Antibody Fv mutants against a Mycobacteriales monooxygenase

The target is an antibiotic biosynthesis monooxygenase from Mycobacteriales: MHTAFIRVRVRPEHAERAARAMLGLVEPTLAEPGCITYEFYRDLDDPGLFHCFEHWDTRQSLDDHGSTVHVRAFLDEFGPVIEQWDSHHTVGLS

Starting Fv, with heavy (HC) and light (LC) chains each numbered sequentially: VH: EVQLVESGGGLVQPGGSLRLSCAASGFKLMFYFMNWVRQAPGKGLEWVGQIRHVVASGTTHYAESVKGRFTISRDDSKNSLYLQMNSLKTEDTAVYYCAREDNKPSAGIAYWGQGTTVTVSS VL: DIVMTQTPLSLSVTPGQPASISCKSSQSLLDSNGNNYLNWVLQKPGQSPQRLIYEASNRASGVPDRFSGSGSGTDFTLKISRVEAEDVGVYYCMQGRRGFTFGQGTKLEIK

Predicted structure:
């Protein structure tokens, strides 16, 4: 199992548009081979900050996810409004 | 608009090392698959390697002819792509191009840089 | 390992006349969604390569309509309906199905 924690920051004036775009990724991503969990969360204190929590069966499944049309289209269209992107790849302690 | 500017080419002896840079502007490099493509004098185009975007954790892939000797990296804070070339051979002599893939995988390479020349000669 | 074969490797054309370049791949470039991973790239003398045709038949932005691409699967053709002096250069087909592989190139010259 491969676990990733992602933080995505946009300027607050883009927050609602960003939220809709991120929600648009959920259904196509859950349909991908190897996707176990794919969830977005809005930060309670920072209106431009979002969190993504992901579980994949293998690292290869996550790499394949990055090659999908829905991810590449999202990044092409929405990347200009993203100010910060942090990815943390982890292994469970428990 | 979209621009890719390579630098760092030069003359180097066999067995030497060289680091190429590609400065990107007009887009955020971290969100695209980026490639290096080379062209030996009087020859055709040859793919060298790829680095994938941040969602794919920046995984890299290489042509067999350079695997183990070349390393692709990026610095997202500088919007720059790099090619570290080690154990250089005379057959590595070429113009090296930085290239951005299209957002649709079947559409290939959408943008090319102007190239930087590497000469490996004793 | 996908091999790309172009014919002819050299072409000399009188201005105003048509030109045609064939590209064959050793494996199908058509995916299950109907997309052909075949692109044409032009390199004019002293310049870097530029995308000409993508997905076998779509012209890239700014490419004149005298350029057309056709074919599917393993057999592809680039046509120039009326060659102009500015069309001089080397034309490459490129597959993107498994990594990137280029054809040998076809040098177009004006007679």
């Amino acid at each position: 199992m491969h676990t990733a924690f992602i933080r995505v920051r946009v300027r607050p004036e883009h927050a609602e548009r960003a939220a809709r775009a991120m929600l648009g990724l959920v259904e196509p991503t859950l349909a991908e081979p190897g996707c176990i969990t794919y969830e977005f969360y809005r930060d309670l204190d920072d209106p431009g900050l979002f969190h993504c929590f992901e579980h994949w069966d293998t690292r290869q499944s996550l790499d394949d996810h990055g090659s999908t049309v829905h991810v590449r289209a999202f990044l092409d269209e929405f990347g200009p409004v993203i100010e910060q992107w942090d990815s943390h790849h982890t292994v469970g302690l428990s | 608009e979209v621009q890719l500017v390579e630098s760092g080419g030069g003359l180097v002896q066999p067995g030497g090392s060289l680091r190429l840079s590609c400065a990107a502007s007009g887009f955020k490099l971290m969100f695209y698959f980026m490639n290096w493509v080379r062209q030996a004098p009087g020859k055709g185009l040859e793919w060298v390697g790829q680095i994938r975007h941040v969602v794919a954790s920046g995984t890299t892939h290489y042509a067999e002819s350079v695997k183990g000797r070349f390393t692709i990296s990026r610095d997202d804070s500088k919007n720059s792509l790099y090619l570290q070339m080690n154990s250089l051979k005379t057959e590595d002599t070429a113009v090296y191009y930085c290239a951005r893939e299209d957002n649709k995988p079947s559409a290939g390479i959408a943008y090319w840089g102007q190239g930087t020349t590497v000469t490996v000669s004793s | 390992d996908i091999v790309m074969t172009q014919t002819p490797l050299s072409l000399s054309v009188t201005p105003g006349q048509p030109a045609s370049i064939s590209c064959k791949s050793s494996q199908s470039l058509l995916d299950s969604n109907g997309n052909n991973y075949l692109n044409w790239v032009l390199q004019k003398p002293g310049q870097s390569p530029q995308r000409l045709i993508y997905e076998a038949s779509n012209r890239a932005s700014g490419v004149p309509d005298r350029f057309s691409g056709s074919g599917s699967g393993t057999d592809f053709t680039l046509k120039i309906s009326r060659v102009e002096a500015e069309d001089v250069g080397v034309y490459y087909c490129m597959q993107g199905r498994r990594g990137f592989t280029f054809g040998q190139g076809t040098k177009l010259e004006i007679k």

All structures and outcomes below are computed predictions, not laboratory measurements.

1. HC R52Q/R100K is predicted to weaken binding, so the starting design remains the running best. HC R52 forms a salt bridge with target D63, which the neutral glutamine only grazes. HC R100 has just a marginal contact with target D76 to lose, making the broken bridge the likelier cause.

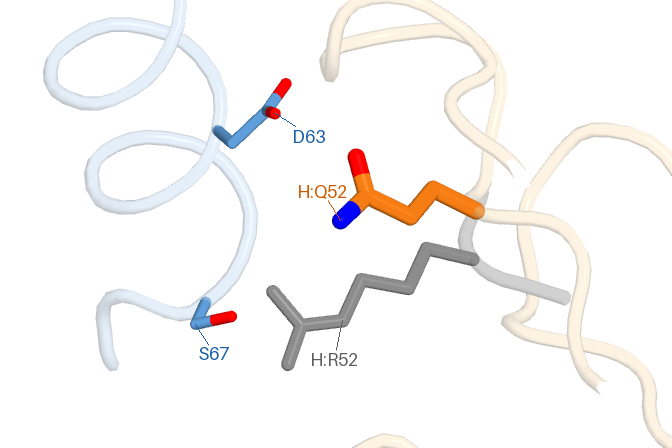
HC R52Q near target D63 and S67, with the old side chain gray, the new one orange and target residues blue. Throughout, dashed lines are the polar contacts of just the one model drawn; the discussion ignores those that don't recur across predictions.

2. With HC F31M/F33D/E101T, predicted affinity rises, and this mutant becomes the running best. HC M31 still packs against target L75, G79 and I82, though not W85, which gains a hydrogen bond from the HC V54 backbone. HC position 33 stops packing on target S67 and R72, and HC position 101 loses its salt bridge to R72. With so much lost, the contacts do not readily explain the gain.

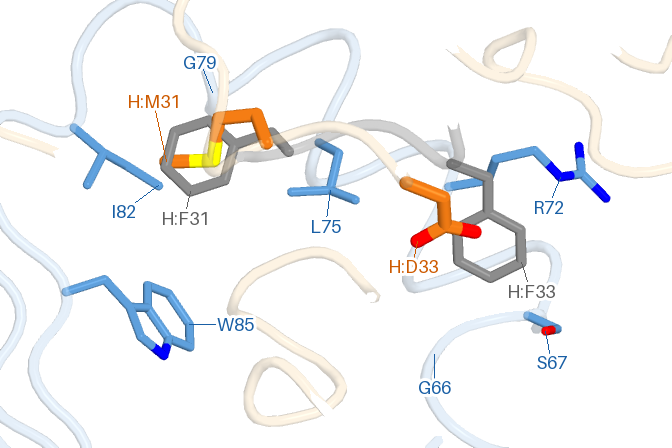
HC F31M/F33D with target S67, R72, L75, G79, I82 and W85.

3. The predicted effect of HC M31V/K104W is positive, and both replacements are kept. Where HC K104 has no stable contact, tryptophan lies against target V69, R72 and A73. The smaller HC V31 retains target L75 and G79 but releases I82. Burial of the broad indole ring plausibly outweighs that loss, although neither replacement is tested alone.

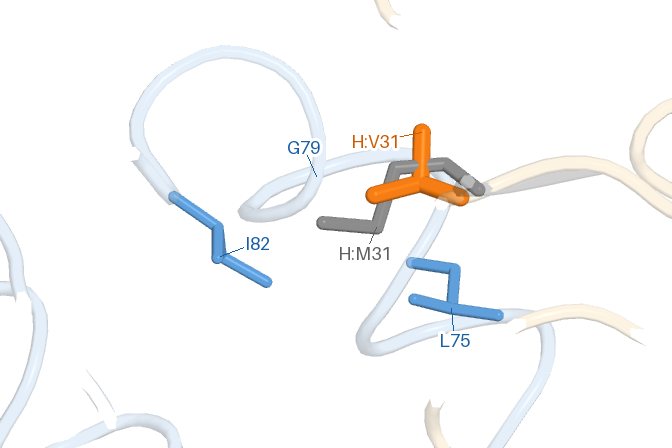
HC M31V beside target L75, G79 and I82.

4. HC K28I/R52D/S57D is expected to hurt greatly and is discarded. HC I28 cannot keep the salt bridge to target E83, and HC D52 loses the arginine's bonds to target D63, G66 and S67. HC D57 pairs with target R59 and hydrogen-bonds to S87 and H89, apparently too little compensation.

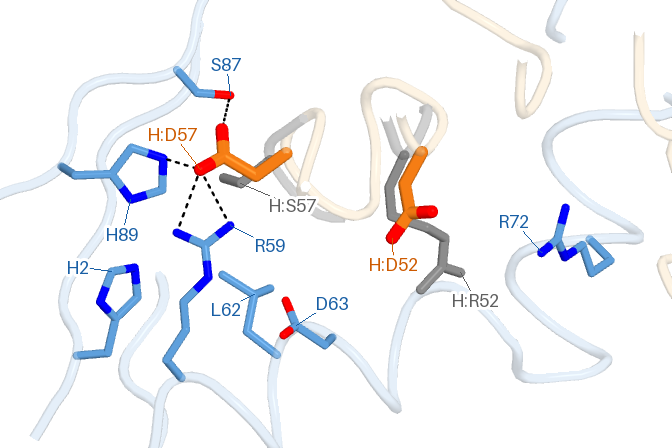
HC R52D/S57D with target R59, D63, S87 and H89.

5. For HC M30F/V54I/N103V, predicted affinity falls, leaving the running best unchanged. HC F30 keeps target I82 but loses E83 and Q84, while HC I54 lacks the backbone hydrogen bond to target W85. HC V103 packs against target R72 and D76 without the asparagine's hydrogen bonds. Any of these losses could contribute.

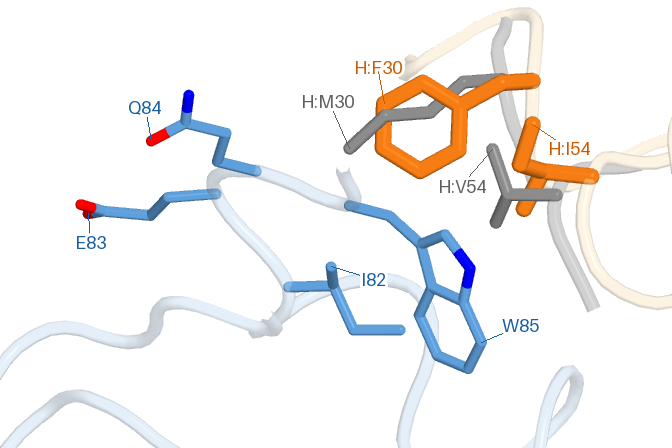
HC M30F/V54I alongside target I82, E83, Q84 and W85.

6. HC T59Y/T101E/N103Q is predicted to strengthen binding and becomes the running best. HC Y59 trades a hydrogen bond to target D63 for packing across target R59, L62 and D63. HC Q103 bonds to target R72 through both backbone and side chain, and still packs on L75 and D76, though its bond to D76 goes. The restored HC E101 makes no lasting contact, so the other two replacements seem likelier contributors.

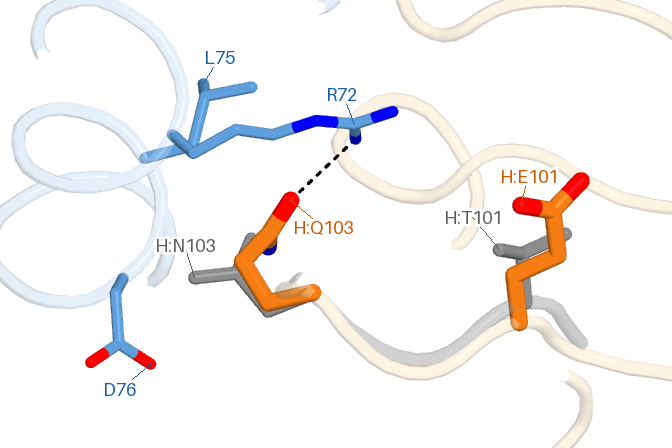
HC T101E/N103Q near target R72, L75 and D76.

7. HC D33E/Y59H/P105L has a strongly negative predicted effect and is dropped. In the running best, HC D33 now forms a salt bridge with target R72. Glutamate preserves it, and HC L105 packs on that arginine as proline does. HC H59 bonds to target D63 but leaves R59 and L62, while HC H61 loses its bond to D63, suggesting that the cost lies here.

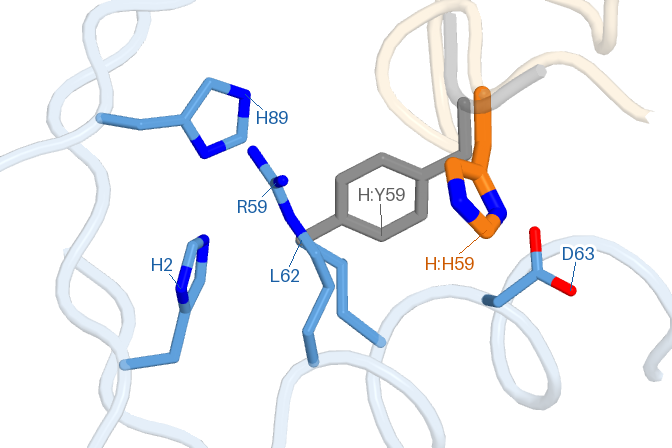
HC Y59H with target R59, L62 and D63.

8. With HC R52G/Y59D/P105E, predicted affinity falls sharply, and the running best stands. HC G52 has no side chain to reach target D63 or S67. HC D59 and E105 gain salt bridges to target R59 and R72, respectively, but the aspartate sits close to target D63. That acid thus loses a positive partner and gains a negative neighbor, probably a costly exchange.

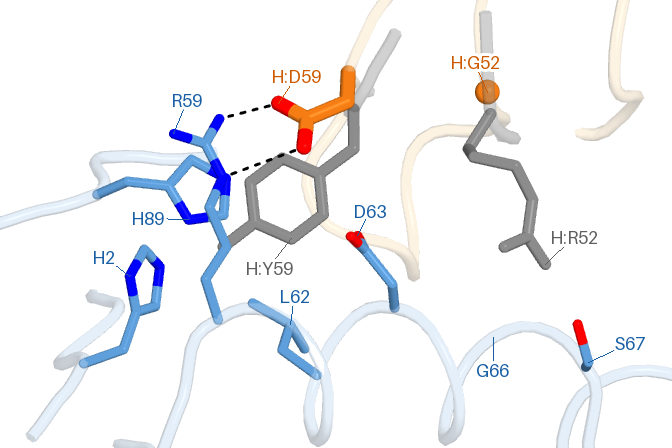
HC R52G/Y59D near target R59, L62, D63 and S67.

9. HC M30I/A56S/Y59T is predicted to weaken binding greatly and is not kept. HC S56 adds hydrogen bonds to the target backbone at D63 and G66. However, HC I30 leaves target I82 and E83, and HC T59 no longer reaches target L62. The new polar contacts seem unable to replace this packing.

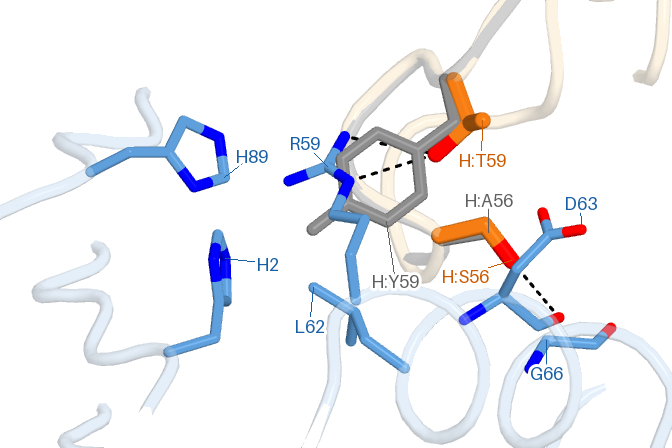
HC A56S/Y59T with target R59, L62, D63 and G66.

10. HC K28P/D33F/V55I is expected to hurt severely and is set aside. It removes the charges that pair with target E83 and R72, and enlarges HC V55, which nestles against target V71, L75 and W85. The mutant cannot be placed reliably on the target, so its contacts are unknown.

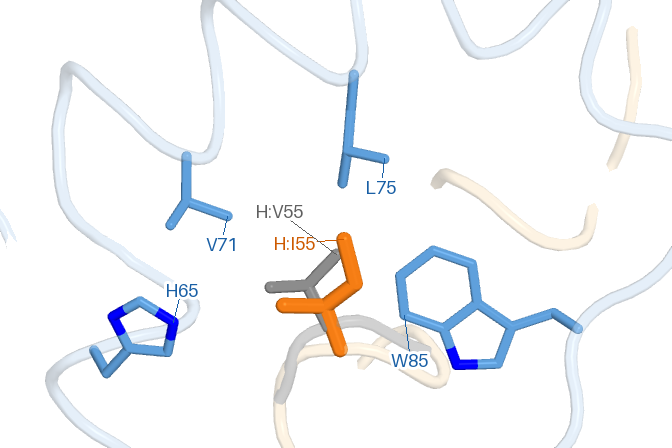
HC V55I among target H65, V71, L75 and W85.

11. The predicted effect of HC V54L/Y59Q is negative, and neither replacement is retained. HC L54 preserves the valine's contacts with target W85, whereas HC Q59 bonds to the target R59 backbone but misses L62. HC K28 also loses target E83, and HC V31 loses target L75, so small shifts elsewhere may contribute.

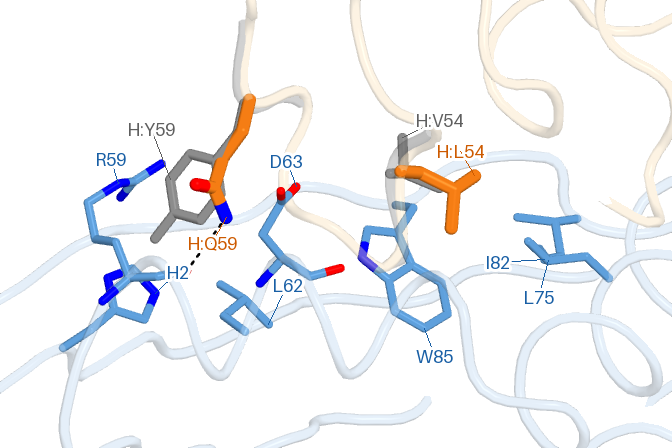
HC V54L/Y59Q with target R59, L62, D63 and W85.

12. For HC V31W/V54Y, predicted affinity falls steeply, and the running best holds. HC V31 rests on target L75 and G79, and HC V54 on target W85. Two bulky rings may overcrowd this hydrophobic patch, but the modelled complex is too uncertain to show it.

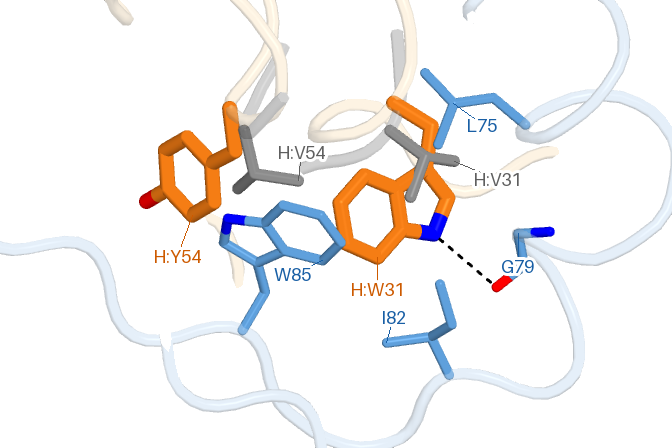
HC V31W/V54Y beside target L75, G79, I82 and W85.

13. HC M30Y/R52L/Y59V is predicted to weaken binding substantially and is rejected. No dependable binding geometry emerges. Chemically, HC L52 cannot reproduce the arginine's salt bridge with target D63, and HC V59 is probably too short to span target R59, L62 and D63.

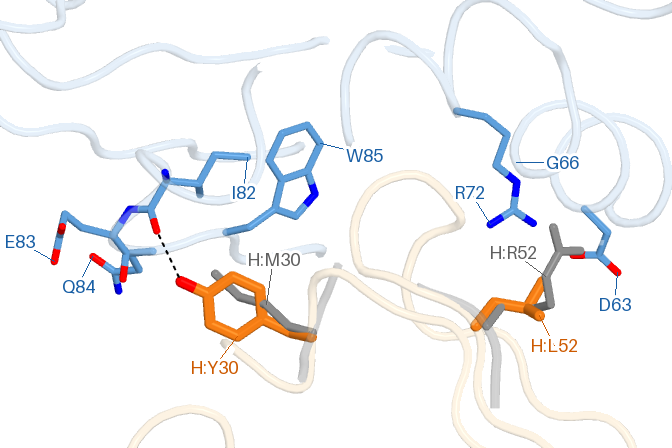
HC M30Y/R52L with target D63, G66, I82 and E83.

14. HC M30I/Y59T/Q103L has a large negative predicted effect and is not carried forward. HC I30 keeps target I82 but loses E83, and HC T59 regains its bond to target D63 while losing L62. HC L103 still packs on target L75 and D76 but makes no hydrogen bonds to R72. Both packing and polar losses may matter.

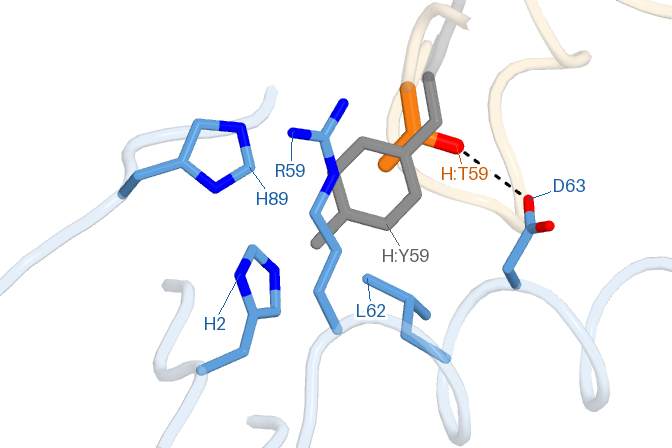
HC Y59T near target R59, L62 and D63.

15. HC H53N/S57E/Y59T is expected to hurt, so the running best stays. HC N53 preserves the hydrogen bond to the target G66 backbone. HC E57 gains a salt bridge to target R59 and a bond to H2, but approaches the like-charged target E54. That repulsion, with HC T59 again missing target L62, may outweigh the gains.

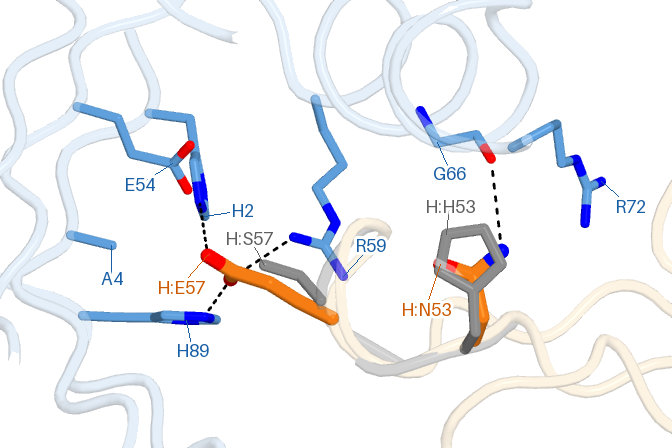
HC H53N/S57E with target H2, E54, R59, G66 and H89.

16. With HC R52K/V55H/Q103H, predicted affinity falls far below the running best, and the mutant is dropped. Its placement is too doubtful to assign contacts. HC K52 keeps the charge but may not bond to both target D63 and S67 as arginine does, and the polar HC H55 may suit target V71, L75 and W85 poorly.

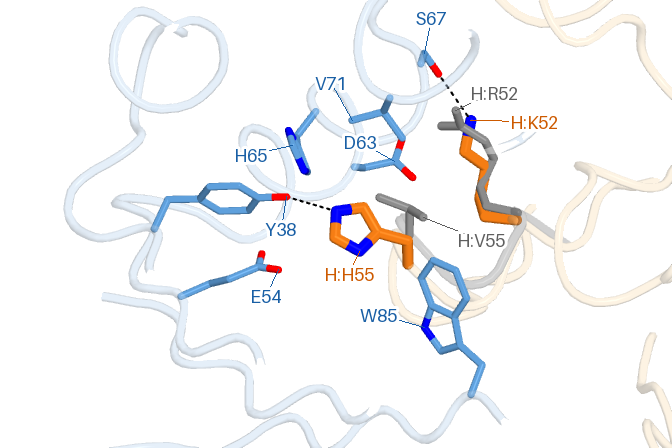
HC R52K/V55H near target D63, S67, V71 and W85.

17. The predicted effect of HC V31H/W104Q is strongly negative, and neither replacement is kept. HC H31 adds packing on target I82 and a bond to the G79 backbone, but HC Q104 loses the tryptophan's hold on target V69, R72 and A73. Together with mutant 3, this suggests that the indole matters, although HC position 31 changes both times.

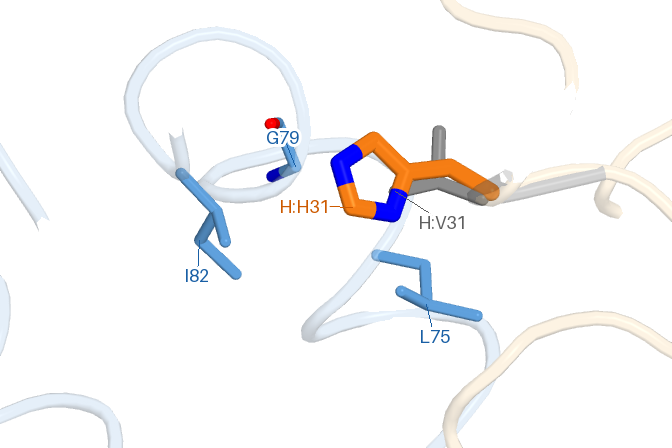
HC V31H beside target L75, G79 and I82.

The overall best is mutant 6, which carries HC F31V/F33D/T59Y/N103Q/K104W with an unchanged LC. Its interface is confidently modelled, and it is predicted to bind far better than the starting design.

Final sequence: VH: EVQLVESGGGLVQPGGSLRLSCAASGFKLMVYDMNWVRQAPGKGLEWVGQIRHVVASGYTHYAESVKGRFTISRDDSKNSLYLQMNSLKTEDTAVYYCAREDQWPSAGIAYWGQGTTVTVSS VL: DIVMTQTPLSLSVTPGQPASISCKSSQSLLDSNGNNYLNWVLQKPGQSPQRLIYEASNRASGVPDRFSGSGSGTDFTLKISRVEAEDVGVYYCMQGRRGFTFGQGTKLEIK

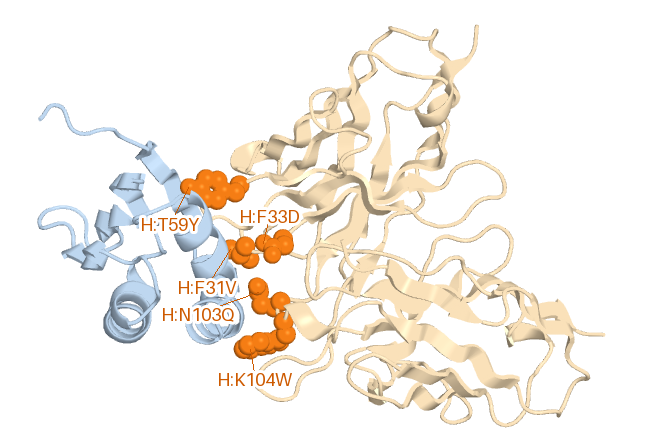
The final complex, with the target pale blue, the binder pale orange and side chains that differ from the start as orange spheres.

The predictions favor an HC interface spanning three target patches, although every preference is inferred from combined replacements. Around target L62 and D63, they favor arginine at HC 52 for its salt bridge and hydrogen bonds, and tyrosine at HC 59 for broad packing, supported by polar HC H53, S57 and H61. Around target R72, they favor a large aromatic at HC 104 and a hydrogen-bonding amide at HC 103, with HC D33 supplying a countercharge and HC P105 packing alongside. On the hydrophobic surface around target L75, I82 and W85, they favor compact valines at HC 31, 54 and 55 and flexible methionine at HC 30, with HC K28 pairing with neighboring target E83.

The predictions disfavor replacing HC R52, Y59 or W104, enlarging those valines, and placing acids near target D63 or E54. New salt bridges or hydrogen bonds are not expected to rescue a mutant that gives up these anchors.